The site on this winged helix-turn-helix transcriptional regulator from Bacillota poses a problem of mixed chemistry. Aromatic rings lie among arginines, histidines and exposed loop backbone, so a binder must cover hydrophobic surface while compensating the polar groups that it takes away from water.

Target sequence: MENTTAVLKAVADDTRMKIVKLLLQYNYCVGALARRLELTEAAVSQHIKVLREAGLLVGEKRGHFMHYDVDREQLRTLASELEKLAEIKKEECKPQDEACTKKKENTHHRDCKCHKS

Starting minibinder, 85 residues: GPEETVDESGNVNLVYPDVSAAAAARVDRRLIRYVEQFGPYVDFNMDLEDGTLYLEIIFNFMSEADKERVTREVKRIAAEIVAAQ

Predicted complex (target, then binder):
């Protein structure tokens, strides 16, 4: 849960989402990302830093250069957690709740906040 | 020519000694123009450290024949500029 929020925050940005999509599709360096996104290399490097600190990007040095890949397991975990949120069920009214039990005969049901499933 | 290695991903690494900052800048400019025609299938990294120019050619979904052709042209471009410095 704690890591899921960090990943969500990291991808809650149009530019960072584009970076993630590009790196899922292709091997790009910072320079290529900067050219394609019309950003400076410094700006792209800062976005990569945010993504890496959230654990969504993994850096690997290959020879002289750093390469970045998306951790697909982190994406799958995020997707699973979002699905769990959608599955949360509403609490049911308790039978003893006076606002819920008196509604049948009168027109004042706007004060009752209970909903039958 | 340059030291050349190929990594596990099929990317080609080239190392050129004794390269000036001006020559490296010309290589960068020429390679940007050259690789642009390949869209997402070819990219490159470059760094100049203590007079040594490091180049990496990055390939995406390219046949071995096409990788060889691109590598040959990148080497021709870099060698010409380095020789002329």

All structures and binding outcomes described here are computed, and none has been measured.

In the starting model, binder strands 3 and 4 lie across target C29, H64, F65 and H67. Binder D43 forms a salt bridge with target R35, while binder loop residues N60 and F61 meet target Y26. Each round mutates the parent sequence, meaning the best design so far, and is judged against it.

What Y54L/F61T produces in round 1 is weaker predicted binding. Leucine on strand 4 still rests against target H64 and F65, but threonine gives up the loop's contact with target Y26, and binder D47 loses its hydrogen bond to target H64. Removing either aromatic ring could be responsible. The parent sequence stays.

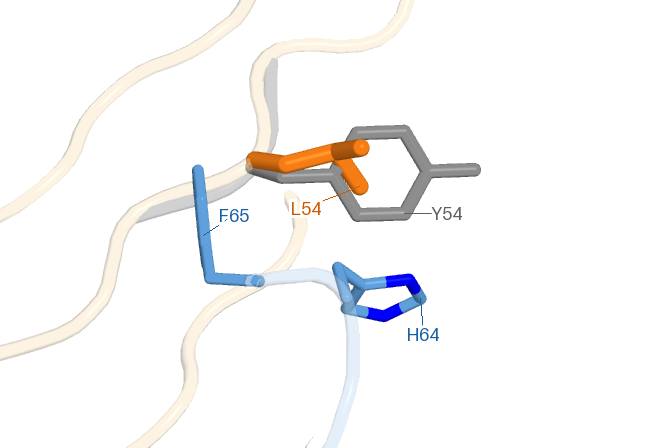
Y54L beside target H64 and F65, with the old side chain in gray, the new one in orange and target residues in blue. In every panel, a dashed line is a polar contact in that particular model; the text follows the consensus of the predictions, so the two can differ.

In round 2, M46L/L55Y reduces modelled binding and is discarded. These positions, on strands 3 and 4, only graze target F65 before and after. Binder I32 loses contact with target R35, and binder D43 its hydrogen bond to the target C29 backbone, which suggests an indirect effect on how the sheet sits.

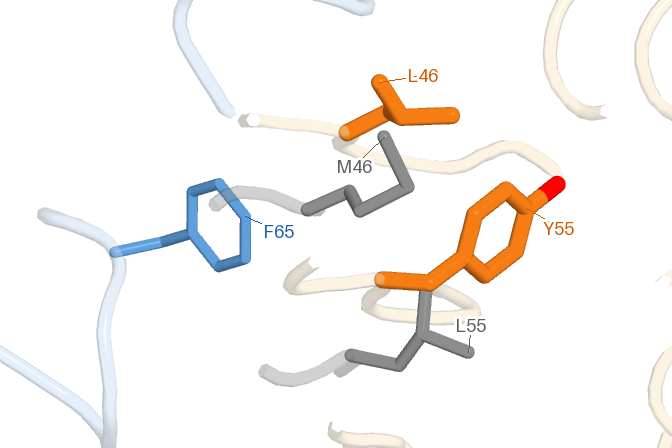
M46L/L55Y with target F65.

The predicted effect of N45G in round 3 is positive. Asparagine on strand 3 lies against target C29 and F65, whereas glycine hardly reaches them. Binder D43 loses its bond to the target C29 backbone, but new hydrogen bonds join binder N11 to target N27, and the backbones of binder P40 and V42 to target Y28 and R36, respectively. Removing the side chain may let the surrounding surfaces settle together. N45G enters the parent sequence.

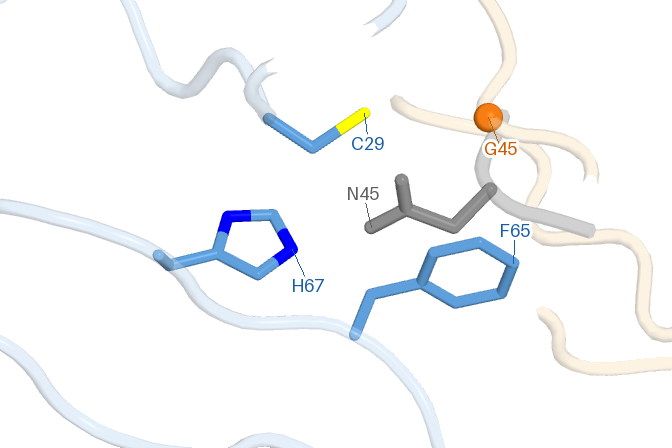
N45G among target C29, F65 and H67.

N60H, applied in round 4, yields what is predicted to be a looser binder and is dropped. Histidine keeps this loop's hydrogen bond to the target N27 backbone and adds contact with target Y28. However, the hydrogen bonds gained with N45G disappear, perhaps because accommodating the ring shifts the binder.

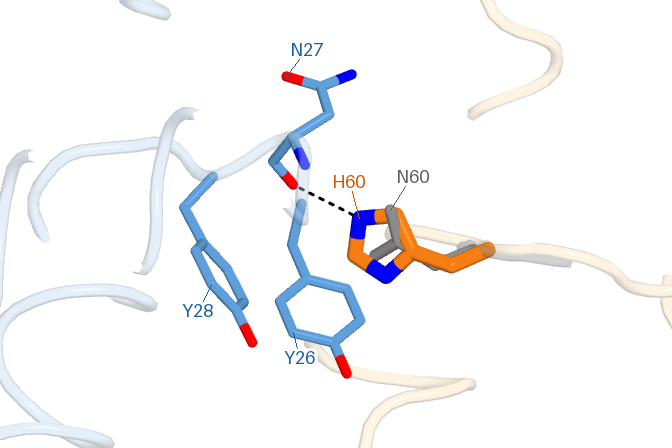
N60H against target Y26, N27 and Y28.

What E56D produces in round 5 is weaker computed binding, so glutamate stays on strand 4. Aspartate retains contact with target F65 and the hydrogen bond to target H67, but no longer lies closely against that histidine. Since the charge is unchanged, the shorter side chain is the likely cause.

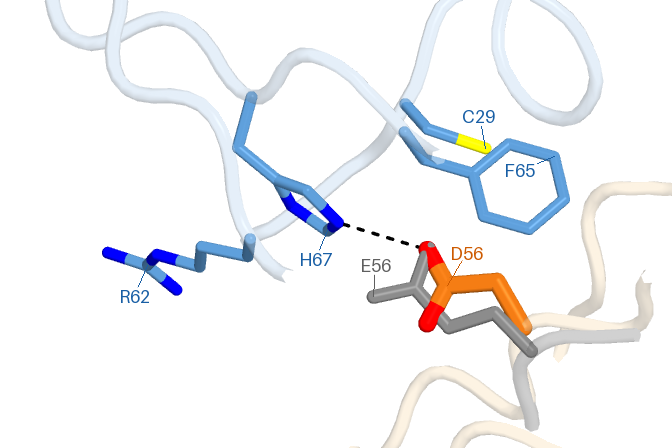
E56D near target C29, R62, F65 and H67.

In round 6, S9A does not appreciably alter predicted binding and is not adopted. Alanine lacks the hydroxyl through which this loop serine bonds to target R62. The bond appears to be worth little, as is common where water can substitute.

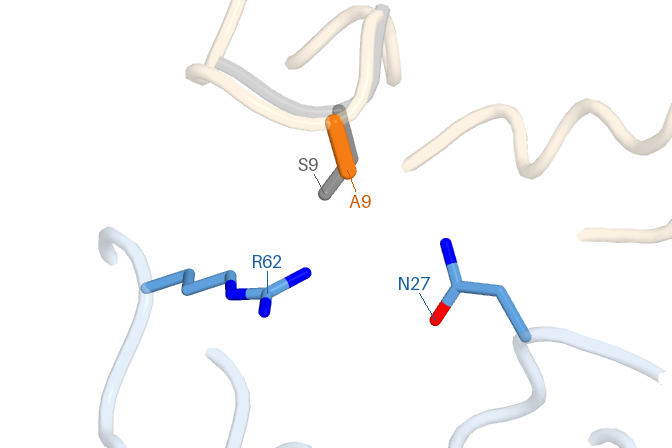
S9A with target N27 and R62.

The modelled effect of G45D/F61H in round 7 is negative. Aspartate contacts target C29 and F65 and bonds to the target G31 backbone, but brings a negative charge near target E41. Histidine meanwhile loses the contact with target Y26. Repulsion, renewed bulk at binder position 45 and lost ring contact are all plausible causes. Neither mutation is kept.

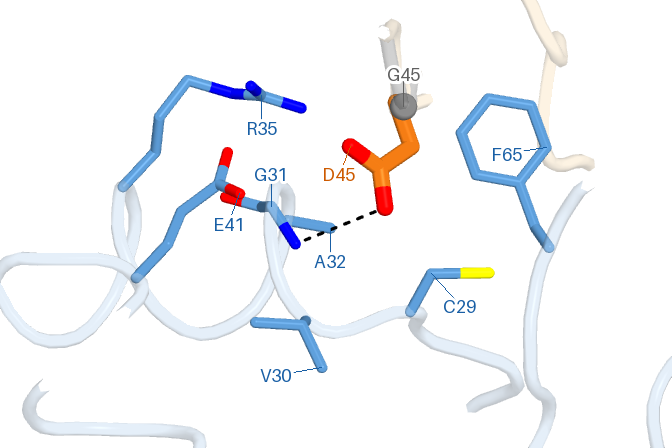
G45D among target residues including C29, G31, E41 and F65.

E49K, applied in round 8, yields a binder predicted to be about equivalent to the parent sequence, which is retained. Both side chains on strand 3 merely brush target H64, consistent with this position tolerating a charge reversal.

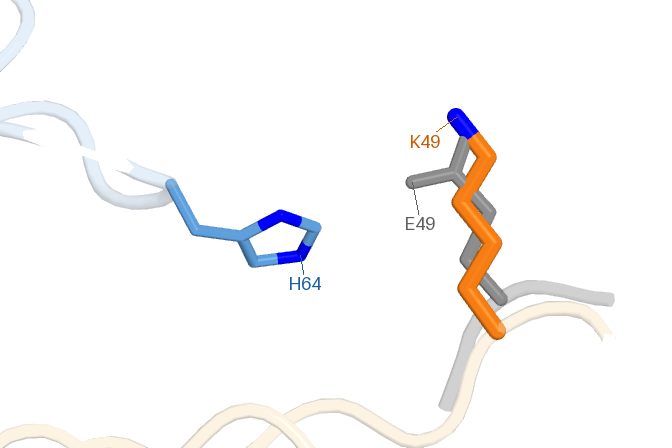
E49K beside target H64.

What S9N produces in round 9 is essentially unaltered binding in the model. The hydrogen bond to target R62 is lost again, together with that between binder N11 and target N27. Neither seems essential here, but with no gain from the change, serine stays.

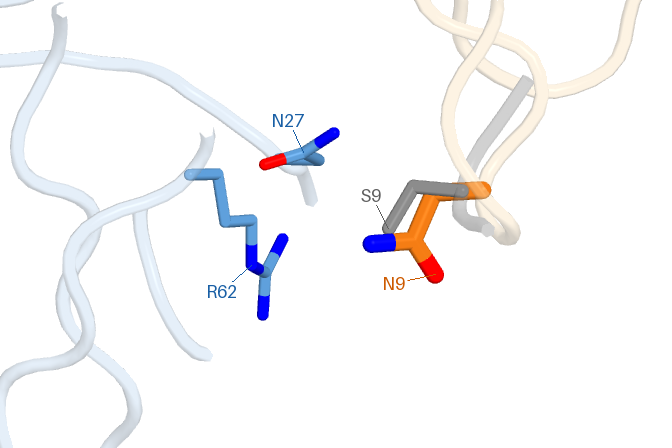
S9N near target N27 and R62.

In round 10, F61Y boosts predicted binding. Tyrosine preserves the ring contact with target Y26 and adds a hydrogen bond to the target Q25 backbone, while the backbone of binder F59 gains one to target N27. The added hydroxyl probably helps anchor the loop at no cost in aromatic surface. F61Y joins N45G in the parent sequence.

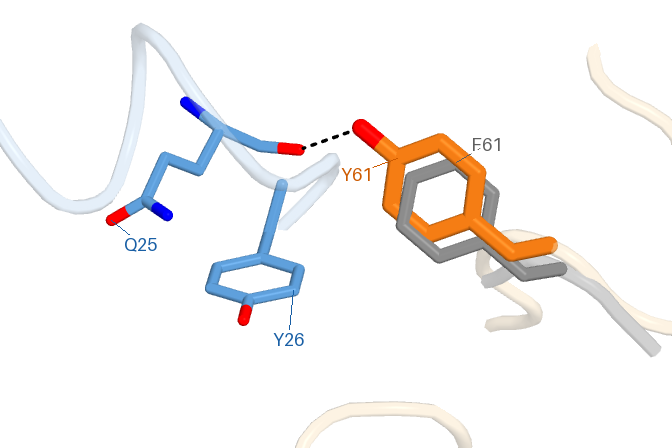
F61Y with target Q25 and Y26.

The computed effect of D47S/N60I in round 11 is strongly negative, and the pair is rejected. In the parent sequence, D47 on strand 3 bonds to target H64, and binder N60 to the target N27 backbone. The variant cannot be placed reliably on the target, so its contacts cannot explain the loss.

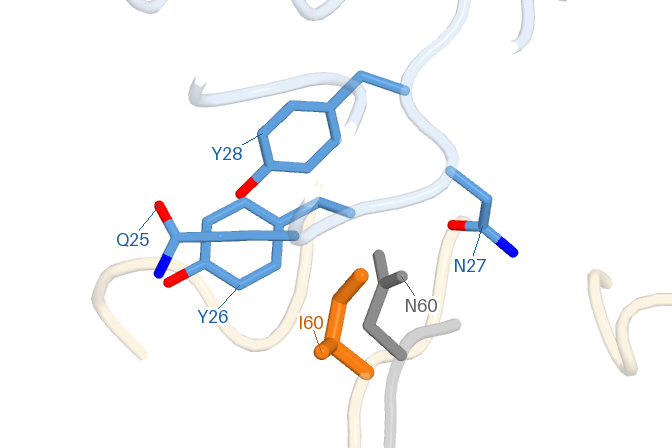
N60I with target Q25, Y26, N27 and Y28.

N60G, applied alone in round 12, yields a far looser binder in the prediction and is not kept. Glycine holds neither the contact with target Y26 nor the bond to the target N27 backbone, and binder N11 and F59 also lose their bonds to that residue. The asparagine may therefore organize its neighbours as well as bind directly.

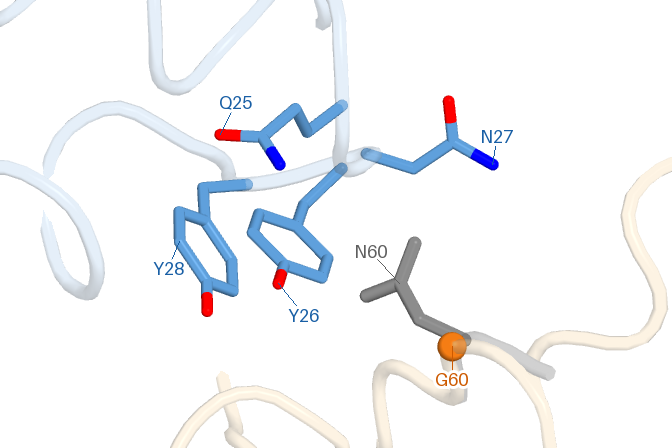
N60G beside the target segment from Q25 to Y28.

What F59D produces in round 13 is much weaker predicted binding, so phenylalanine stays. This strand 4 residue bonds to target N27 through its backbone, and the variant has no dependable bound structure for comparison. One possibility is that replacing a large hydrophobic group with a charge disturbs the strand that presents this backbone.

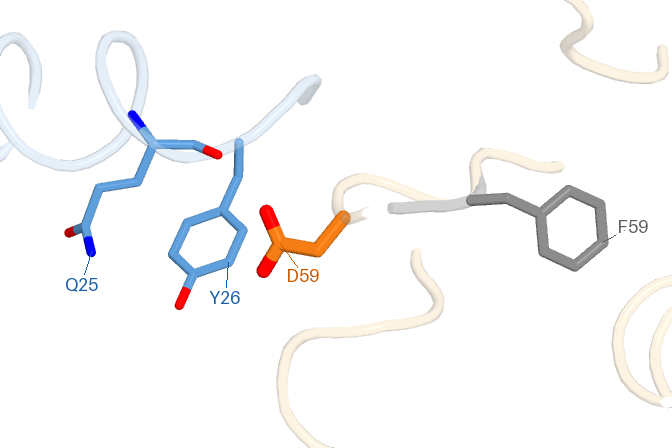
F59D, laid onto the earlier design's pose, near target Q25 and Y26.

In round 14, G39K/M46L reduces expected binding and is set aside. Binder position 46 remains marginal to target F65, but lysine loses the loop glycine's backbone bond to target R36. Binder P40 and D43 also lose interactions with target Y28, and D43 its salt bridge to target R36. The loop may need glycine's conformational freedom, although M46L, also present in round 2, could contribute.

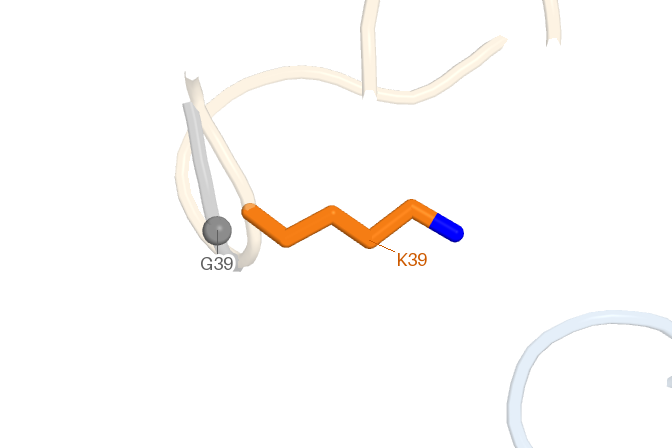
G39K, with no target residue close enough to be drawn.

The predicted effect of N60L in round 15 is strongly negative, leaving the parent sequence unchanged. Leucine still touches target Y26, but the bond to the target N27 backbone disappears, as do the hydrogen bonds made by binder F59 and Y61. Because leucine is roughly asparagine's size, the result points to a need for the polar amide.

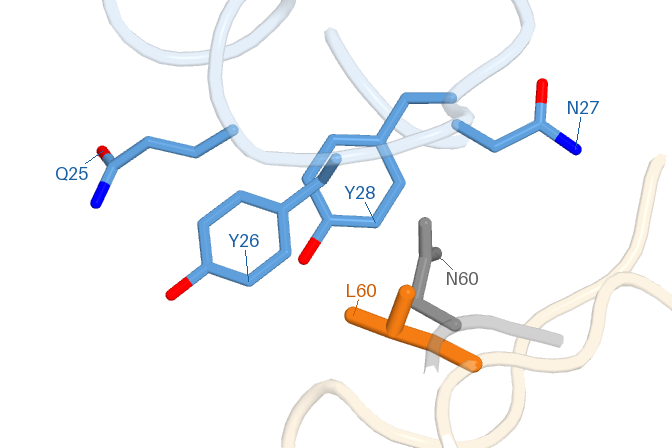
N60L facing target Q25, Y26, N27 and Y28.

G39Y/N60T, applied in round 16, yields a much looser modelled binder and is discarded. Tyrosine contacts target R36 but loses glycine's backbone bond to it. Threonine keeps the bond to the target N27 backbone, yet binder N11 and Y61 lose theirs to target N27 and Q25. Preserving that one bond is evidently insufficient here, though the two mutations cannot be separated.

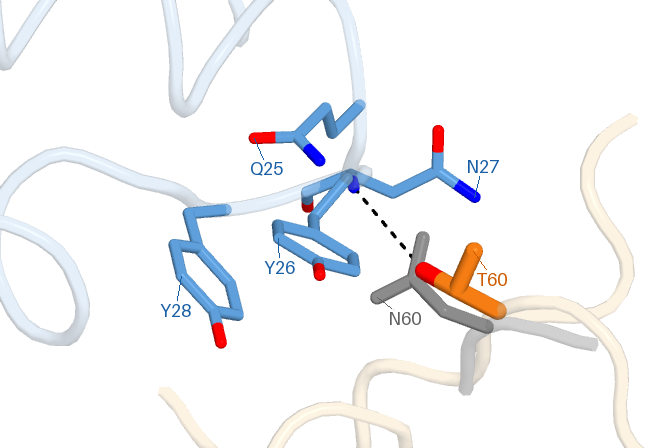
N60T alongside target Q25 through Y28.

What D43Y/F44Y produces in round 17 is far weaker computed binding, and neither strand 3 mutation is retained. Binder position 44 keeps its contact and backbone bond with target R35. Binder Y43 still meets target Y28 and A32 but cannot form salt bridges with target R35 and R36, and the backbone bonds of binder G39 and P40 vanish too. Lost charge pairing is a likely cause, although D43Y is not tested alone.

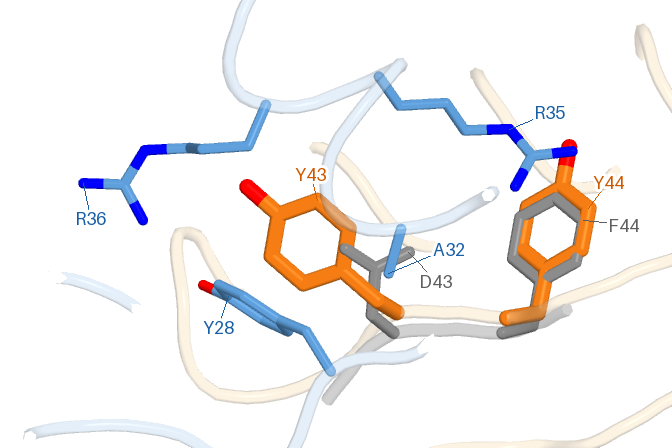
D43Y/F44Y with target Y28, A32, R35 and R36.

In round 18, E56V does not noticeably alter predicted binding and is not adopted. Valine keeps contact with target F65 and gives up target H67, hydrogen bond included, while binder D7 gains contact with target R62. Since aspartate keeps that bond and fares worse, nonpolar contact may matter more at this position.

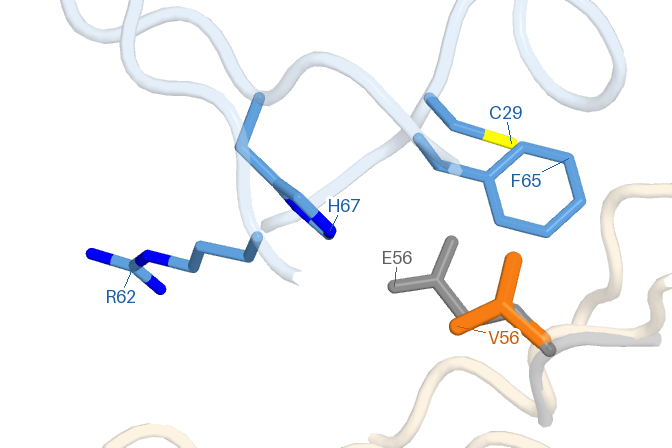
E56V among target C29, R62, F65 and H67.

The modelled effect of N13H/E56L in round 19 is positive, and both mutations are kept. Leucine gives up target H67 and lies against target C29 and F65, a hydrophobic pair suited to it. Histidine on strand 2 rests against target R62, which asparagine only skims. Binder D7 also meets that arginine, and binder E8 forms a salt bridge with it. Either mutation or both may supply the gain.

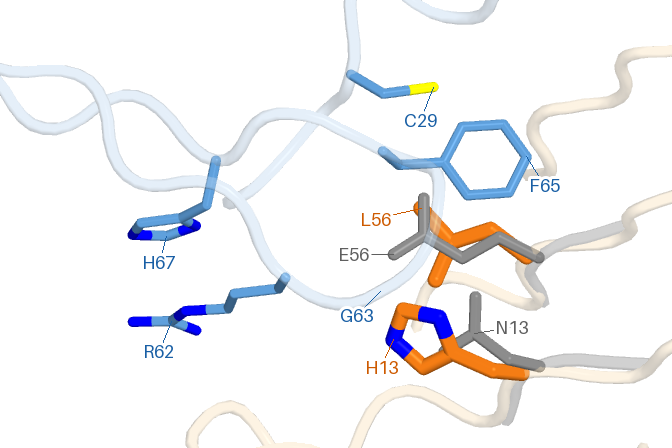
N13H/E56L near target C29, R62, G63, F65 and H67.

The best design overall carries N13H/N45G/E56L/F61Y. It is predicted to bind far better than the starting design, with a confidently modelled interface.

Final sequence: GPEETVDESGNVHLVYPDVSAAAAARVDRRLIRYVEQFGPYVDFGMDLEDGTLYLLIIFNYMSEADKERVTREVKRIAAEIVAAQ

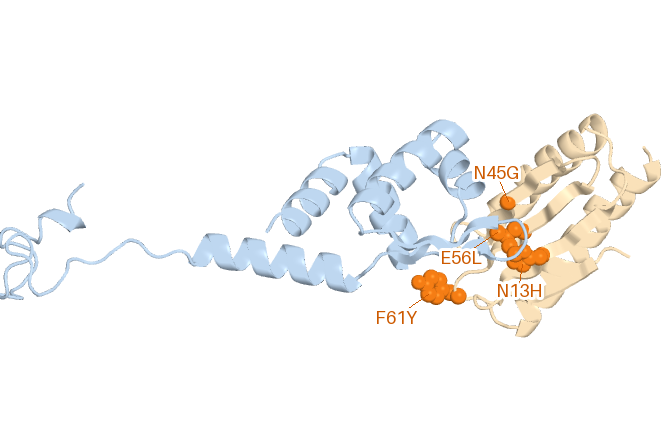
The whole final complex, with the target in pale blue, the binder in pale orange and side chains that differ from the start as orange spheres.

The predictions favor a binder that meets target Q25 to Y28 with both hydrogen bonds and ring contact. That means asparagine at binder position 60, tyrosine at 61 and phenylalanine retained at 59, whose backbone binds target N27. Opposite target R35 and R36, they favor keeping binder D43 and G39, although the evidence for both comes from paired mutations. Over target C29, H64 and F65, the preferred binder has glycine at 45 and leucine at 56 while retaining D47 and Y54. Its H13, introduced together with L56, joins D7 and E8 around target R62.

Binder positions 9 and 49 tolerate the substitutions tried. The predictions argue against replacing binder N60, placing aspartate at 56 or 59 and, less certainly, removing the charge at 43 or putting an acid at 45, close to target E41.